# Designing an antibody Fv against a MerR family regulator

The target is a MerR family transcriptional regulator from an Anaerolineae bacterium.

Target sequence: MYTIGQVGELAQLSRSTLLYYDRIGLLSPSDKSPAGYRLYSEADLARLERIRTYRAAGLSLERIGVLLEADDADHLTQALEARLIALNQEIQQLREQQRLVLDLLGQAPYFIQGRVLDKSSWTALLREAGLDDAALHR

Starting Fv, with heavy (H:) and light (L:) chains each numbered sequentially: VH: QVQLVQSGAEVKKPGSSVKVSCKASGYNFTKYDINWVRQAPGQGLEWMGWIDPKIDVTYYNPKFKGRVTITADKSTSTAYMELSSLRSEDTAVYYCARDDNDSVLAYWGQGTTVTVSS VL: DIVMTQSPDSLAVSLGERATINCRSSQSLQNSDEIDYMEWYQQKPGQPPKLLIYKVSTRASGVPDRFSGSGSGTDFTLTISSLQAEDVAVYYCFHHGLGGGTFGGGTKVEIK

Predicted structure:
Amino acid sequence: MYTIGQVGELAQLSRSTLLYYDRIGLLSPSDKSPAGYRLYSEADLARLERIRTYRAAGLSLERIGVLLEADDADHLTQALEARLIALNQEIQQLREQQRLVLDLLGQAPYFIQGRVLDKSSWTALLREAGLDDAALHR
Amino acid sequence: QVQLVQSGAEVKKPGSSVKVSCKASGYNFTKYDINWVRQAPGQGLEWMGWIDPKIDVTYYNPKFKGRVTITADKSTSTAYMELSSLRSEDTAVYYCARDDNDSVLAYWGQGTTVTVSS
Amino acid sequence: DIVMTQSPDSLAVSLGERATINCRSSQSLQNSDEIDYMEWYQQKPGQPPKLLIYKVSTRASGVPDRFSGSGSGTDFTLTISSLQAEDVAVYYCFHHGLGGGTFGGGTKVEIK
């Protein structure tokens, strides 16, 4: 069993965040000490790690709560697919910004053209940023 | 060494918005929460909300009915508080404060005076 | 929501005498977890507040020994054992055990 302070150190979360998770029913301690302190089990830590993982994927706390309560593969799949679509749209917007920066760099030839700024170098940078040939045609 | 430096005083008309900044230095910005507290002239302290900058989670005092938005920019180590639909009773000094895990308001900014008048 | 009620609203105490400030929560903290989320703040005119006491009774760094905190359940006390001139300020209790925070109304402490 773990105190709220121990959980905060392990999960790198503030006490306020953990108290808030308990208040909204997202993560509640399984027990209390004789003195009344919150005690978290190994199962509570596993649930917290799922919350952290979904949060890192960009899901809202409300959506995470629904997913954890439903325990349903269809709801999880739908939420992850919607998140993937949103991410793809953000990547496309960032790719458009990258293309604009490349175009502007081409308009500043003195400083940049004397370096390694040919088209093949920029294409390689885009591929290192995760842009494959299919994404480049969108 | 921990330092919170807030943006300067603001004068606003009723119905507008204000956005106060809080630039943090002397520590790892994402390690600790930033809280916002206000104090109307001659009045007590009123807690407004906090942000955990690591995970971008916020919690607000419901008394503000969604008029408060707290954000953080990790690249500049700066937290922001925006208060919309300003009223004259929103005239106050607004403080940011950082926690230290054992206490919530361990380090305070210098305060930002916001005056709402027509 | 928890309401924190401070008493008295103001307090006049002679130099070197004891000042006692009370803070009461509107409900027992049994539903909010731990009482060690009670804090006391000092604010002098024109300055931001300063942390004095956290976890009910632990003095913050640099706070003189004359400041002490106590209490449990719904009733909490800040005591200044021997009031000094520099202790003239407004004192606030603050509870944060529910993921958000609530200040008491403040107690103005004066010499006399």
């Amino acid at each position: 069993m773990y105190t709220i302070g121990q959980v905060g150190e392990l999960a790198q979360l503030s006490r306020s965040t953990l108290l808030y998770y308990d208040r909204i029913g997202l993560l509640s301690p399984s027990d209390k000490s004789p003195a009344g302190y919150r005690l978290y089990s190994e199962a509570d830590l596993a649930r917290l790690e799922r919350i952290r993982t979904y949060r890192a994927a960009g899901l809202s706390l409300e959506r995470i709560g629904v997913l954890l309560e439903a325990d349903d593969a269809d709801h999880l799949t739908q939420a992850l697919e919607a998140r993937l679509i949103a991410l793809n749209q953000e990547i496309q917007q960032l790719r458009e910004q990258q293309r604009l920066v490349l175009d502007l760099l081409g308009q500043a030839p003195y400083f940049i053209q004397g370096r390694v700024l040919d088209k093949s170098s920029w294409t390689a940078l885009l591929r290192e940023a995760g842009l494959d040939d299919a994404a480049l045609h969108r | 060494q921990v330092q919170l430096v807030q943006s300067g005083a603001e004068v606003k008309k009723p119905g507008s918005s204000v956005k106060v900044s809080c630039k943090a230095s002397g520590y790892n910005f994402t390690k600790y929460d930033i809280n916002w507290v206000r104090q109307a002239p001659g009045q007590g302290l009123e807690w407004m909300g906090w942000i955990d900058p690591k995970i971008d989670v916020t919690y607000y005092n419901p008394k503000f009915k969604g008029r408060v938005t707290i954000t953080a920019d990790k690249s500049t180590s700066t937290a922001y508080m925006e208060l919309s639909s300003l009223r004259s009773e929103d005239t106050a000094v607004y403080y940011c404060a950082r926690d230290d895990n054992d206490s919530v308001l361990a380090y305070w900014g210098q305060g930002t005076t916001v005056t709402v008048s027509s | 929501d928890i309401v924190m009620t401070q008493s008295p609203d103001s307090l006049a105490v002679s130099l070197g005498e004891r000042a006692t400030i009370n803070c009461r929560s509107s409900q027992s903290l049994q539903n909010s977890d731990e009482i060690d989320y009670m804090e006391w703040y000092q604010q002098k005119p024109g300055q931001p507040p300063k942390l004095l006491i956290y976890k009910v009774s632990t003095r913050a760094s640099g706070v003189p020994d004359r400041f002490s905190g106590s209490g449990s359940g719904t009733d909490f006390t800040l005591t200044i054992s021997s009031l000094q001139a520099e202790d003239v300020a407004v004192y606030y209790c603050f509870h944060h055990g529910l993921g958000g925070g609530t200040f008491g109304g403040g107690t103005k402490v004066e010499i006399k």

None of these binders was made or assayed, so every structure and binding effect is a computed prediction.

## The heavy and light loops together

Trial 1 combines H:Asp52→Phe in CDR-H2 with L:His96→Gln in CDR-L3, and predicted affinity is far higher than at the start. The aspartate's hydrogen bond to target Thr17 gives way to a ring packed against target Leu13 and Ser14. Where the histidine only grazed target Arg15 and Leu19, the glutamine hydrogen-bonds to target Ser16, as H:Asp33 now does too. Added nonpolar contact and better polar pairing could both contribute, but their shares cannot be separated. Both substitutions are carried forward as the running best.

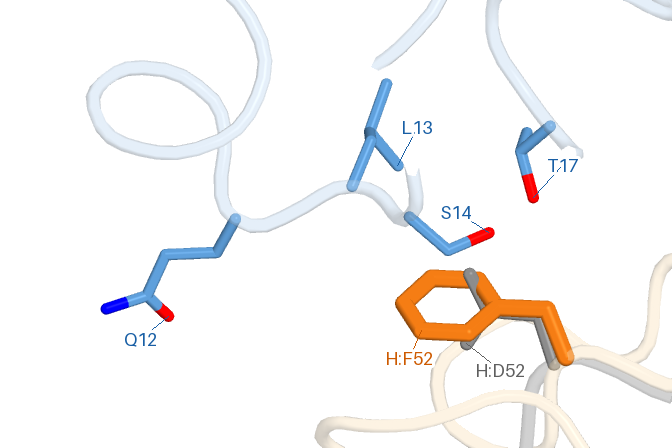
H:Asp52→Phe near target Gln12, Leu13, Ser14 and Thr17, with the old side chain gray, the new one orange and target residues blue. These views use one predicted model apiece and draw its polar contacts as dashes; the text goes by what most predictions agree on, which may be fewer bonds.

Trial 2 pairs H:Asp56→Asn with L:Asp36→Ser, and computed binding goes down. H:Asp56 made a backbone hydrogen bond to target Arg55, whereas the asparagine holds no lasting contact. L:Asp36 packed against target Tyr37 and hydrogen-bonded to it, while the shorter serine merely brushes target Arg15. Either loss could account for the decline, and neither substitution is kept.

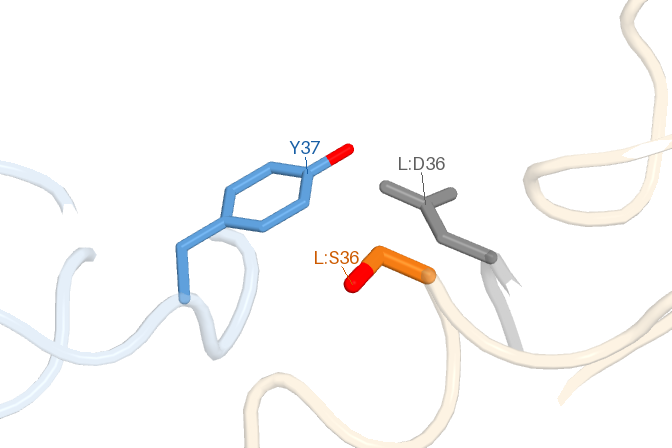
L:Asp36→Ser beside target Tyr37.

With L:Asp33→Phe and L:Leu98→Trp, trial 3 scores far below the running best. The phenylalanine lies against target Lys32 and Arg38, but gives up the aspartate's salt bridge to Arg38 and its contact with Tyr37. The tryptophan still touches target Asp22 and Arg23, yet the backbone hydrogen bonds from positions L:97 and L:98 to Arg23 disappear. One or both bulky rings may shift how the Fv sits, since H:Asp56 also loses its bond to target Arg55. The pair is discarded.

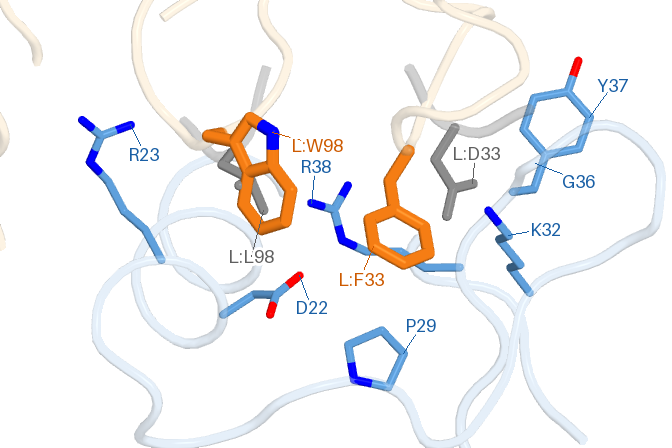
L:Asp33→Phe and L:Leu98→Trp with target Asp22, Arg23, Lys32, Tyr37 and Arg38, the old binder superimposed on the new pose.

## The heavy-chain loops and their neighbors

In trial 4, H:Ile55→Leu is predicted to be very harmful, and isoleucine stays. Leucine retains the packing on target Leu13 and the backbone hydrogen bond to target Arg55. It no longer packs against that arginine, however, and H:Val57 parts from target Leu61. These modest changes hardly explain so large a drop. The two side chains are isomers, so isoleucine's branch close to the backbone may matter to the fit of this loop.

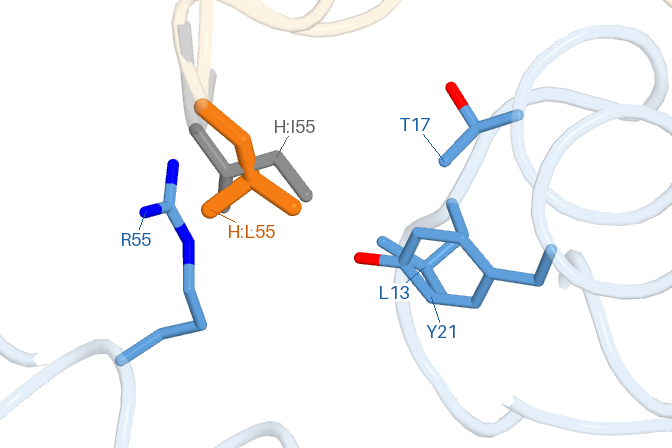
H:Ile55→Leu among target Leu13, Thr17, Tyr21 and Arg55.

H:Asn101→Tyr, in trial 5, is predicted to be harmless but brings no gain, so it is not adopted. The asparagine in CDR-H3 just reaches target Arg15, and the tyrosine just reaches target Gly5, which suggests a peripheral position. H:Ile55 loses its packing on target Arg55 here too, so that loss alone is unlikely to explain the previous trial.

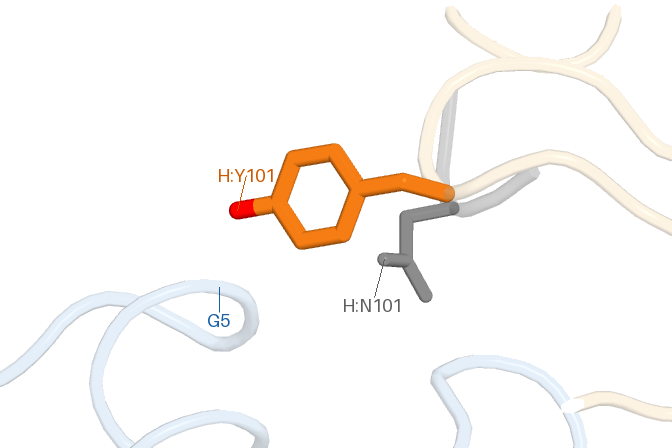
H:Asn101→Tyr near target Gly5.

Trial 6 makes H:Asp33→Asn and H:Ile55→Thr, and predicted affinity is much lower. The aspartate hydrogen-bonded to target Ser14 and Ser16, while the neutral amide holds only Ser14. Threonine keeps isoleucine's branching and backbone bond to target Arg55, but is smaller and more polar, and it stops packing on target Leu13 and Arg55. Backbone bonds from H:Asp56 and CDR-L3 also vanish. The cost cannot be assigned to either substitution, and both are dropped.

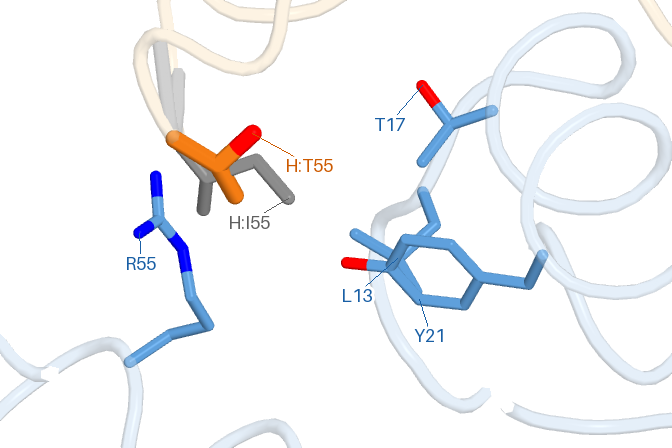
H:Ile55→Thr among target Leu13, Thr17, Tyr21 and Arg55.

In trial 7, H:Asp33→Phe together with L:Ser32→Pro is expected to hurt badly. The variant cannot be placed on the target with confidence, so its contacts are unknown. Phenylalanine cannot reproduce the aspartate's hydrogen bonds to target Ser14 and Ser16. The serine only skimmed target Ala35 and Gly36, but a proline there could reshape CDR-L1. Either explanation is plausible, and the running best stands.

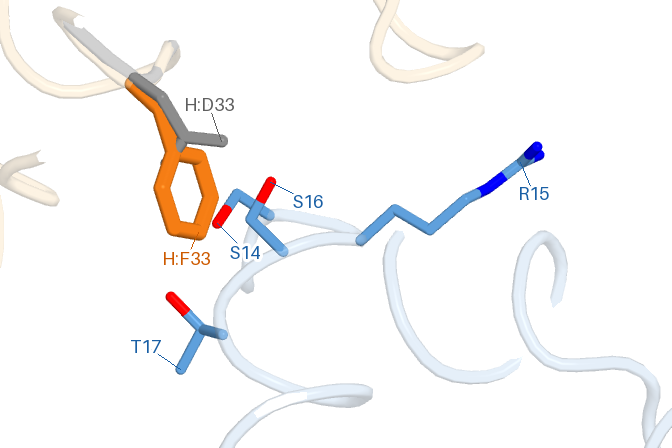
H:Asp33→Phe by target Ser14, Arg15, Ser16 and Thr17, with the variant overlaid on the earlier design's pose.

## Around target Tyr20, Arg23 and Arg38

Trial 8 introduces H:Tyr59→Asn and H:Asp102→Phe, and it scores below the running best. The tyrosine packed against target Tyr20 and Arg23 and hydrogen-bonded to the arginine, whereas asparagine reaches only Tyr20. H:Asp102 had a marginal contact with target Arg15, and the phenylalanine finds no regular partner. Losing the ring at H:59 is a reasonable explanation, though removing a negative charge near Arg15 may also count. Neither substitution is retained.

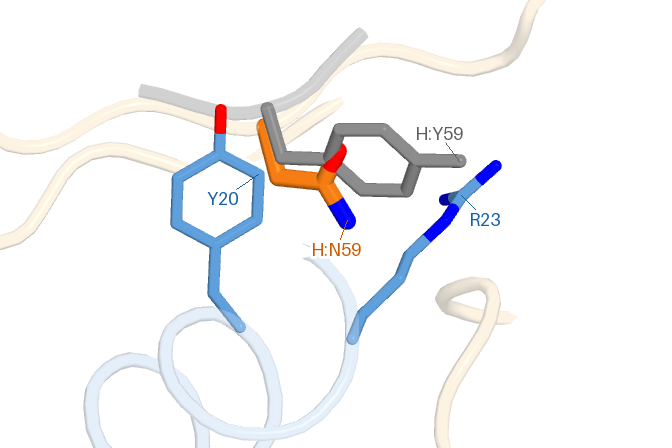
H:Tyr59→Asn beside target Tyr20 and Arg23.

Computed binding also goes down in trial 9, with L:Leu98→Lys. Leucine packed on target Asp22 and Arg23. Lysine touches only the arginine and forms no salt bridge with the aspartate, while the backbone bonds from L:97 and L:98 to Arg23 are lost. A flexible, positive side chain probably sits poorly beside this positive target residue, and it is not kept.

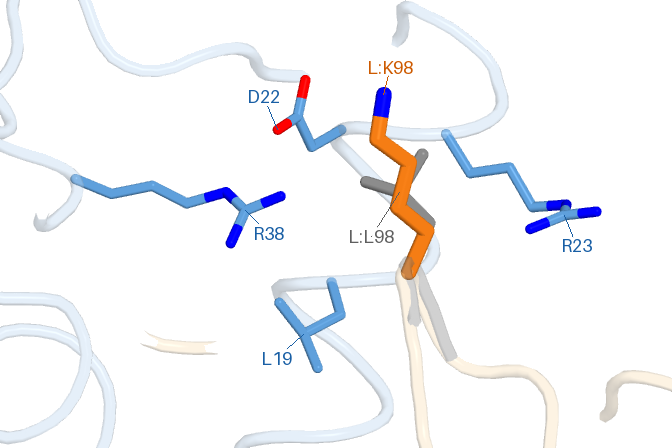
L:Leu98→Lys with target Leu19, Asp22, Arg23 and Arg38.

Trial 10 tests H:Trp50→Arg, and predicted affinity falls far below that of the running best. The tryptophan packed against target Ser16 and Tyr20, and no reliable pose emerges for the arginine variant. The likely reason is that a charged, flexible chain cannot replace a broad, rigid ring in this part of the interface. Tryptophan stays.

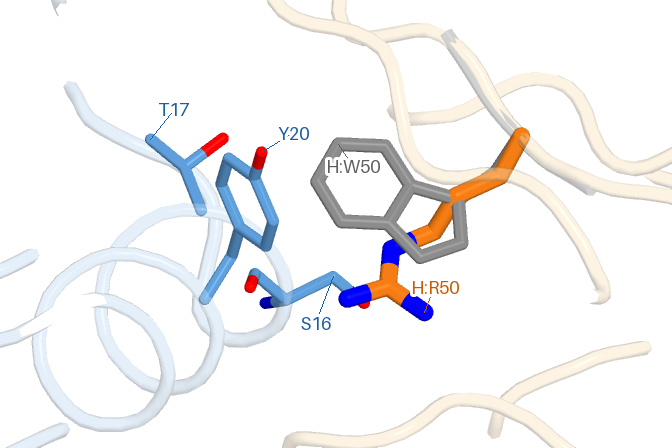
H:Trp50→Arg by target Ser16, Thr17 and Tyr20, with the variant overlaid on the earlier design's pose.

L:Asp33→Asn leaves computed binding about the same in trial 11 and is not carried forward. The salt bridge to target Arg38 and the packing on target Tyr37 go, but asparagine packs on target Lys32 and Arg38 and makes a backbone hydrogen bond with the latter. The charge therefore seems dispensable when a similar polar residue takes over, and the broken salt bridge probably does not explain trial 3 by itself.

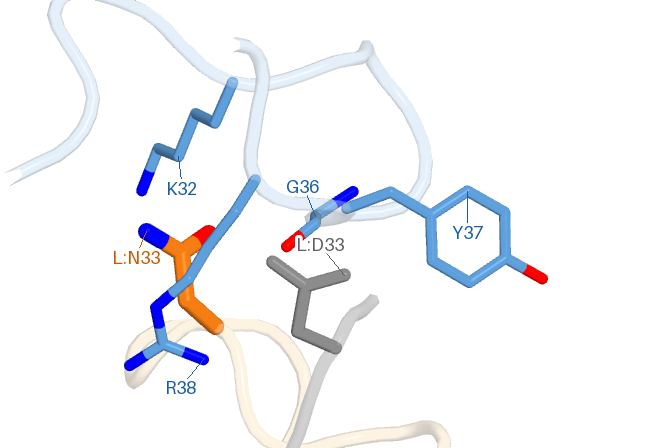
L:Asp33→Asn with target Lys32, Gly36, Tyr37 and Arg38, the old binder superimposed on the new pose.

In trial 12, H:Tyr59→Phe scores about level with the running best, which is unchanged. Removing the hydroxyl removes the hydrogen bond to target Arg23, but the ring still packs on target Tyr20 and Arg23. Read alongside trial 8, this suggests that the ring matters more than its hydroxyl. The backbone bond from L:Gly97 to Arg23 also goes without evident cost.

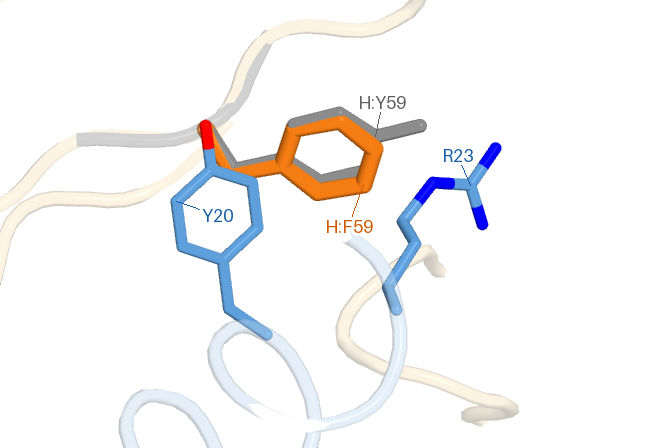
H:Tyr59→Phe beside target Tyr20 and Arg23.

## CDR-L1, CDR-L3 and the patch at target Leu13

Trial 13 combines L:Ser32→Tyr with L:Asp36→Val and is predicted to be harmful. The tyrosine trades a faint contact with target Ala35 and Gly36 for an equally faint one with target Arg38. Valine loses the aspartate's packing and hydrogen bond with target Tyr37, and L:Asp33 comes away from Arg38. The pair is set aside. As in trial 2, a decline accompanies the removal of L:Asp36, although neither trial isolates it.

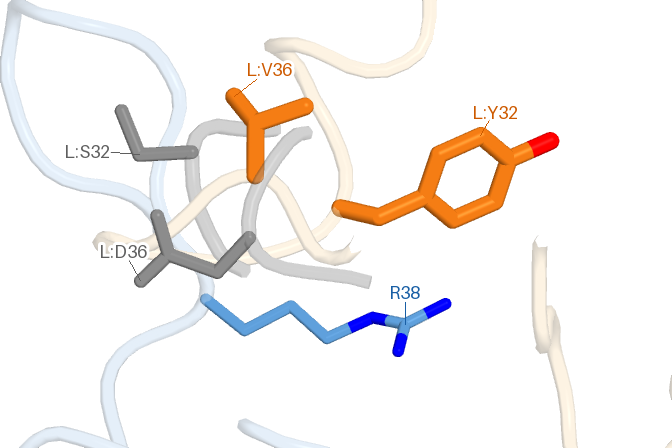
L:Ser32→Tyr and L:Asp36→Val near target Arg38, the old binder superimposed on the new pose.

Trial 14 makes L:Leu98→Tyr, and computed binding goes up. Tyrosine preserves leucine's packing on target Asp22 and Arg23 and the backbone bond to Arg23. Nearby, L:Gln96 gains a hydrogen bond to target Arg15 and packs on target Leu19, while L:Asp33 loses its packing on target Arg38. A flat ring with a polar tip may suit these charged neighbors and seat CDR-L3 better, whereas the larger tryptophan of trial 3, never tried alone, lacked the backbone bond. This variant becomes the running best.

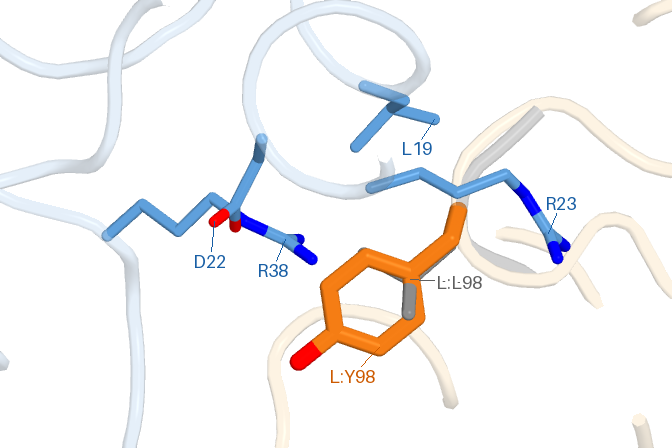
L:Leu98→Tyr with target Leu19, Asp22, Arg23 and Arg38.

With H:Lys31→Tyr and H:Ile55→Leu, trial 15 scores far below the running best. The lysine had no consistent target contact, and the tyrosine only grazes target Gln12. Leucine keeps the packing on target Leu13 and the backbone bond to target Arg55, while H:Lys54 comes close to the like-charged target Arg52. The contacts say little about the size of the drop, but leucine alone did similar damage in trial 4 and is the likelier cause. Both substitutions are rejected.

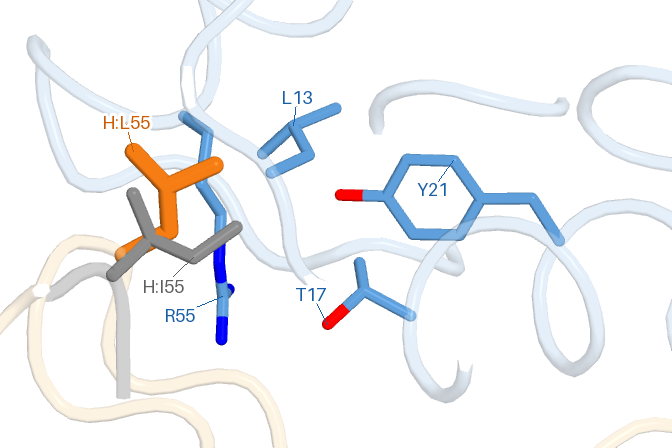
H:Ile55→Leu among target Leu13, Thr17, Tyr21 and Arg55.

## The whole interface

The best design overall comes from trial 14 and carries H:Asp52→Phe, L:His96→Gln and L:Leu98→Tyr. Its predicted affinity is far higher than that of the starting Fv, and its interface is modelled with confidence.

Final sequence: VH: QVQLVQSGAEVKKPGSSVKVSCKASGYNFTKYDINWVRQAPGQGLEWMGWIFPKIDVTYYNPKFKGRVTITADKSTSTAYMELSSLRSEDTAVYYCARDDNDSVLAYWGQGTTVTVSS VL: DIVMTQSPDSLAVSLGERATINCRSSQSLQNSDEIDYMEWYQQKPGQPPKLLIYKVSTRASGVPDRFSGSGSGTDFTLTISSLQAEDVAVYYCFHQGYGGGTFGGGTKVEIK

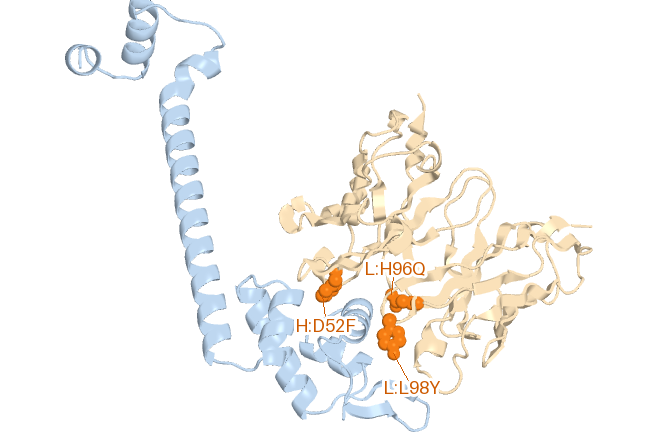
The final complex, with the target pale blue, the binder pale orange and the side chains that differ from the start as orange spheres.

The predictions favor nonpolar and aromatic side chains along the target stretch from Leu13 to Arg23. H:Phe52 and H:Ile55 cover target Leu13, H:Trp50 and H:Val57 meet Tyr20, and either tyrosine or phenylalanine serves at H:59. Tyrosine is preferred at L:98, against target Asp22 and Arg23.

The favored design sets polar partners among these residues: H:Asp33 for target Ser14 and Ser16, L:Gln96 for Arg15 and Ser16, and L:Asp36 for Tyr37, with H:Asp56 making a backbone bond to Arg55. The evidence for these, as for H:Phe52, comes only from paired substitutions. Near target Arg38, L:33 accepts aspartate or asparagine, and a larger side chain at H:101 gains nothing.

The predictions argue most clearly against leucine at H:55, arginine at H:50 and lysine at L:98. Less directly, they discourage bulky rings at H:33 and L:33, and removing the ring at H:59.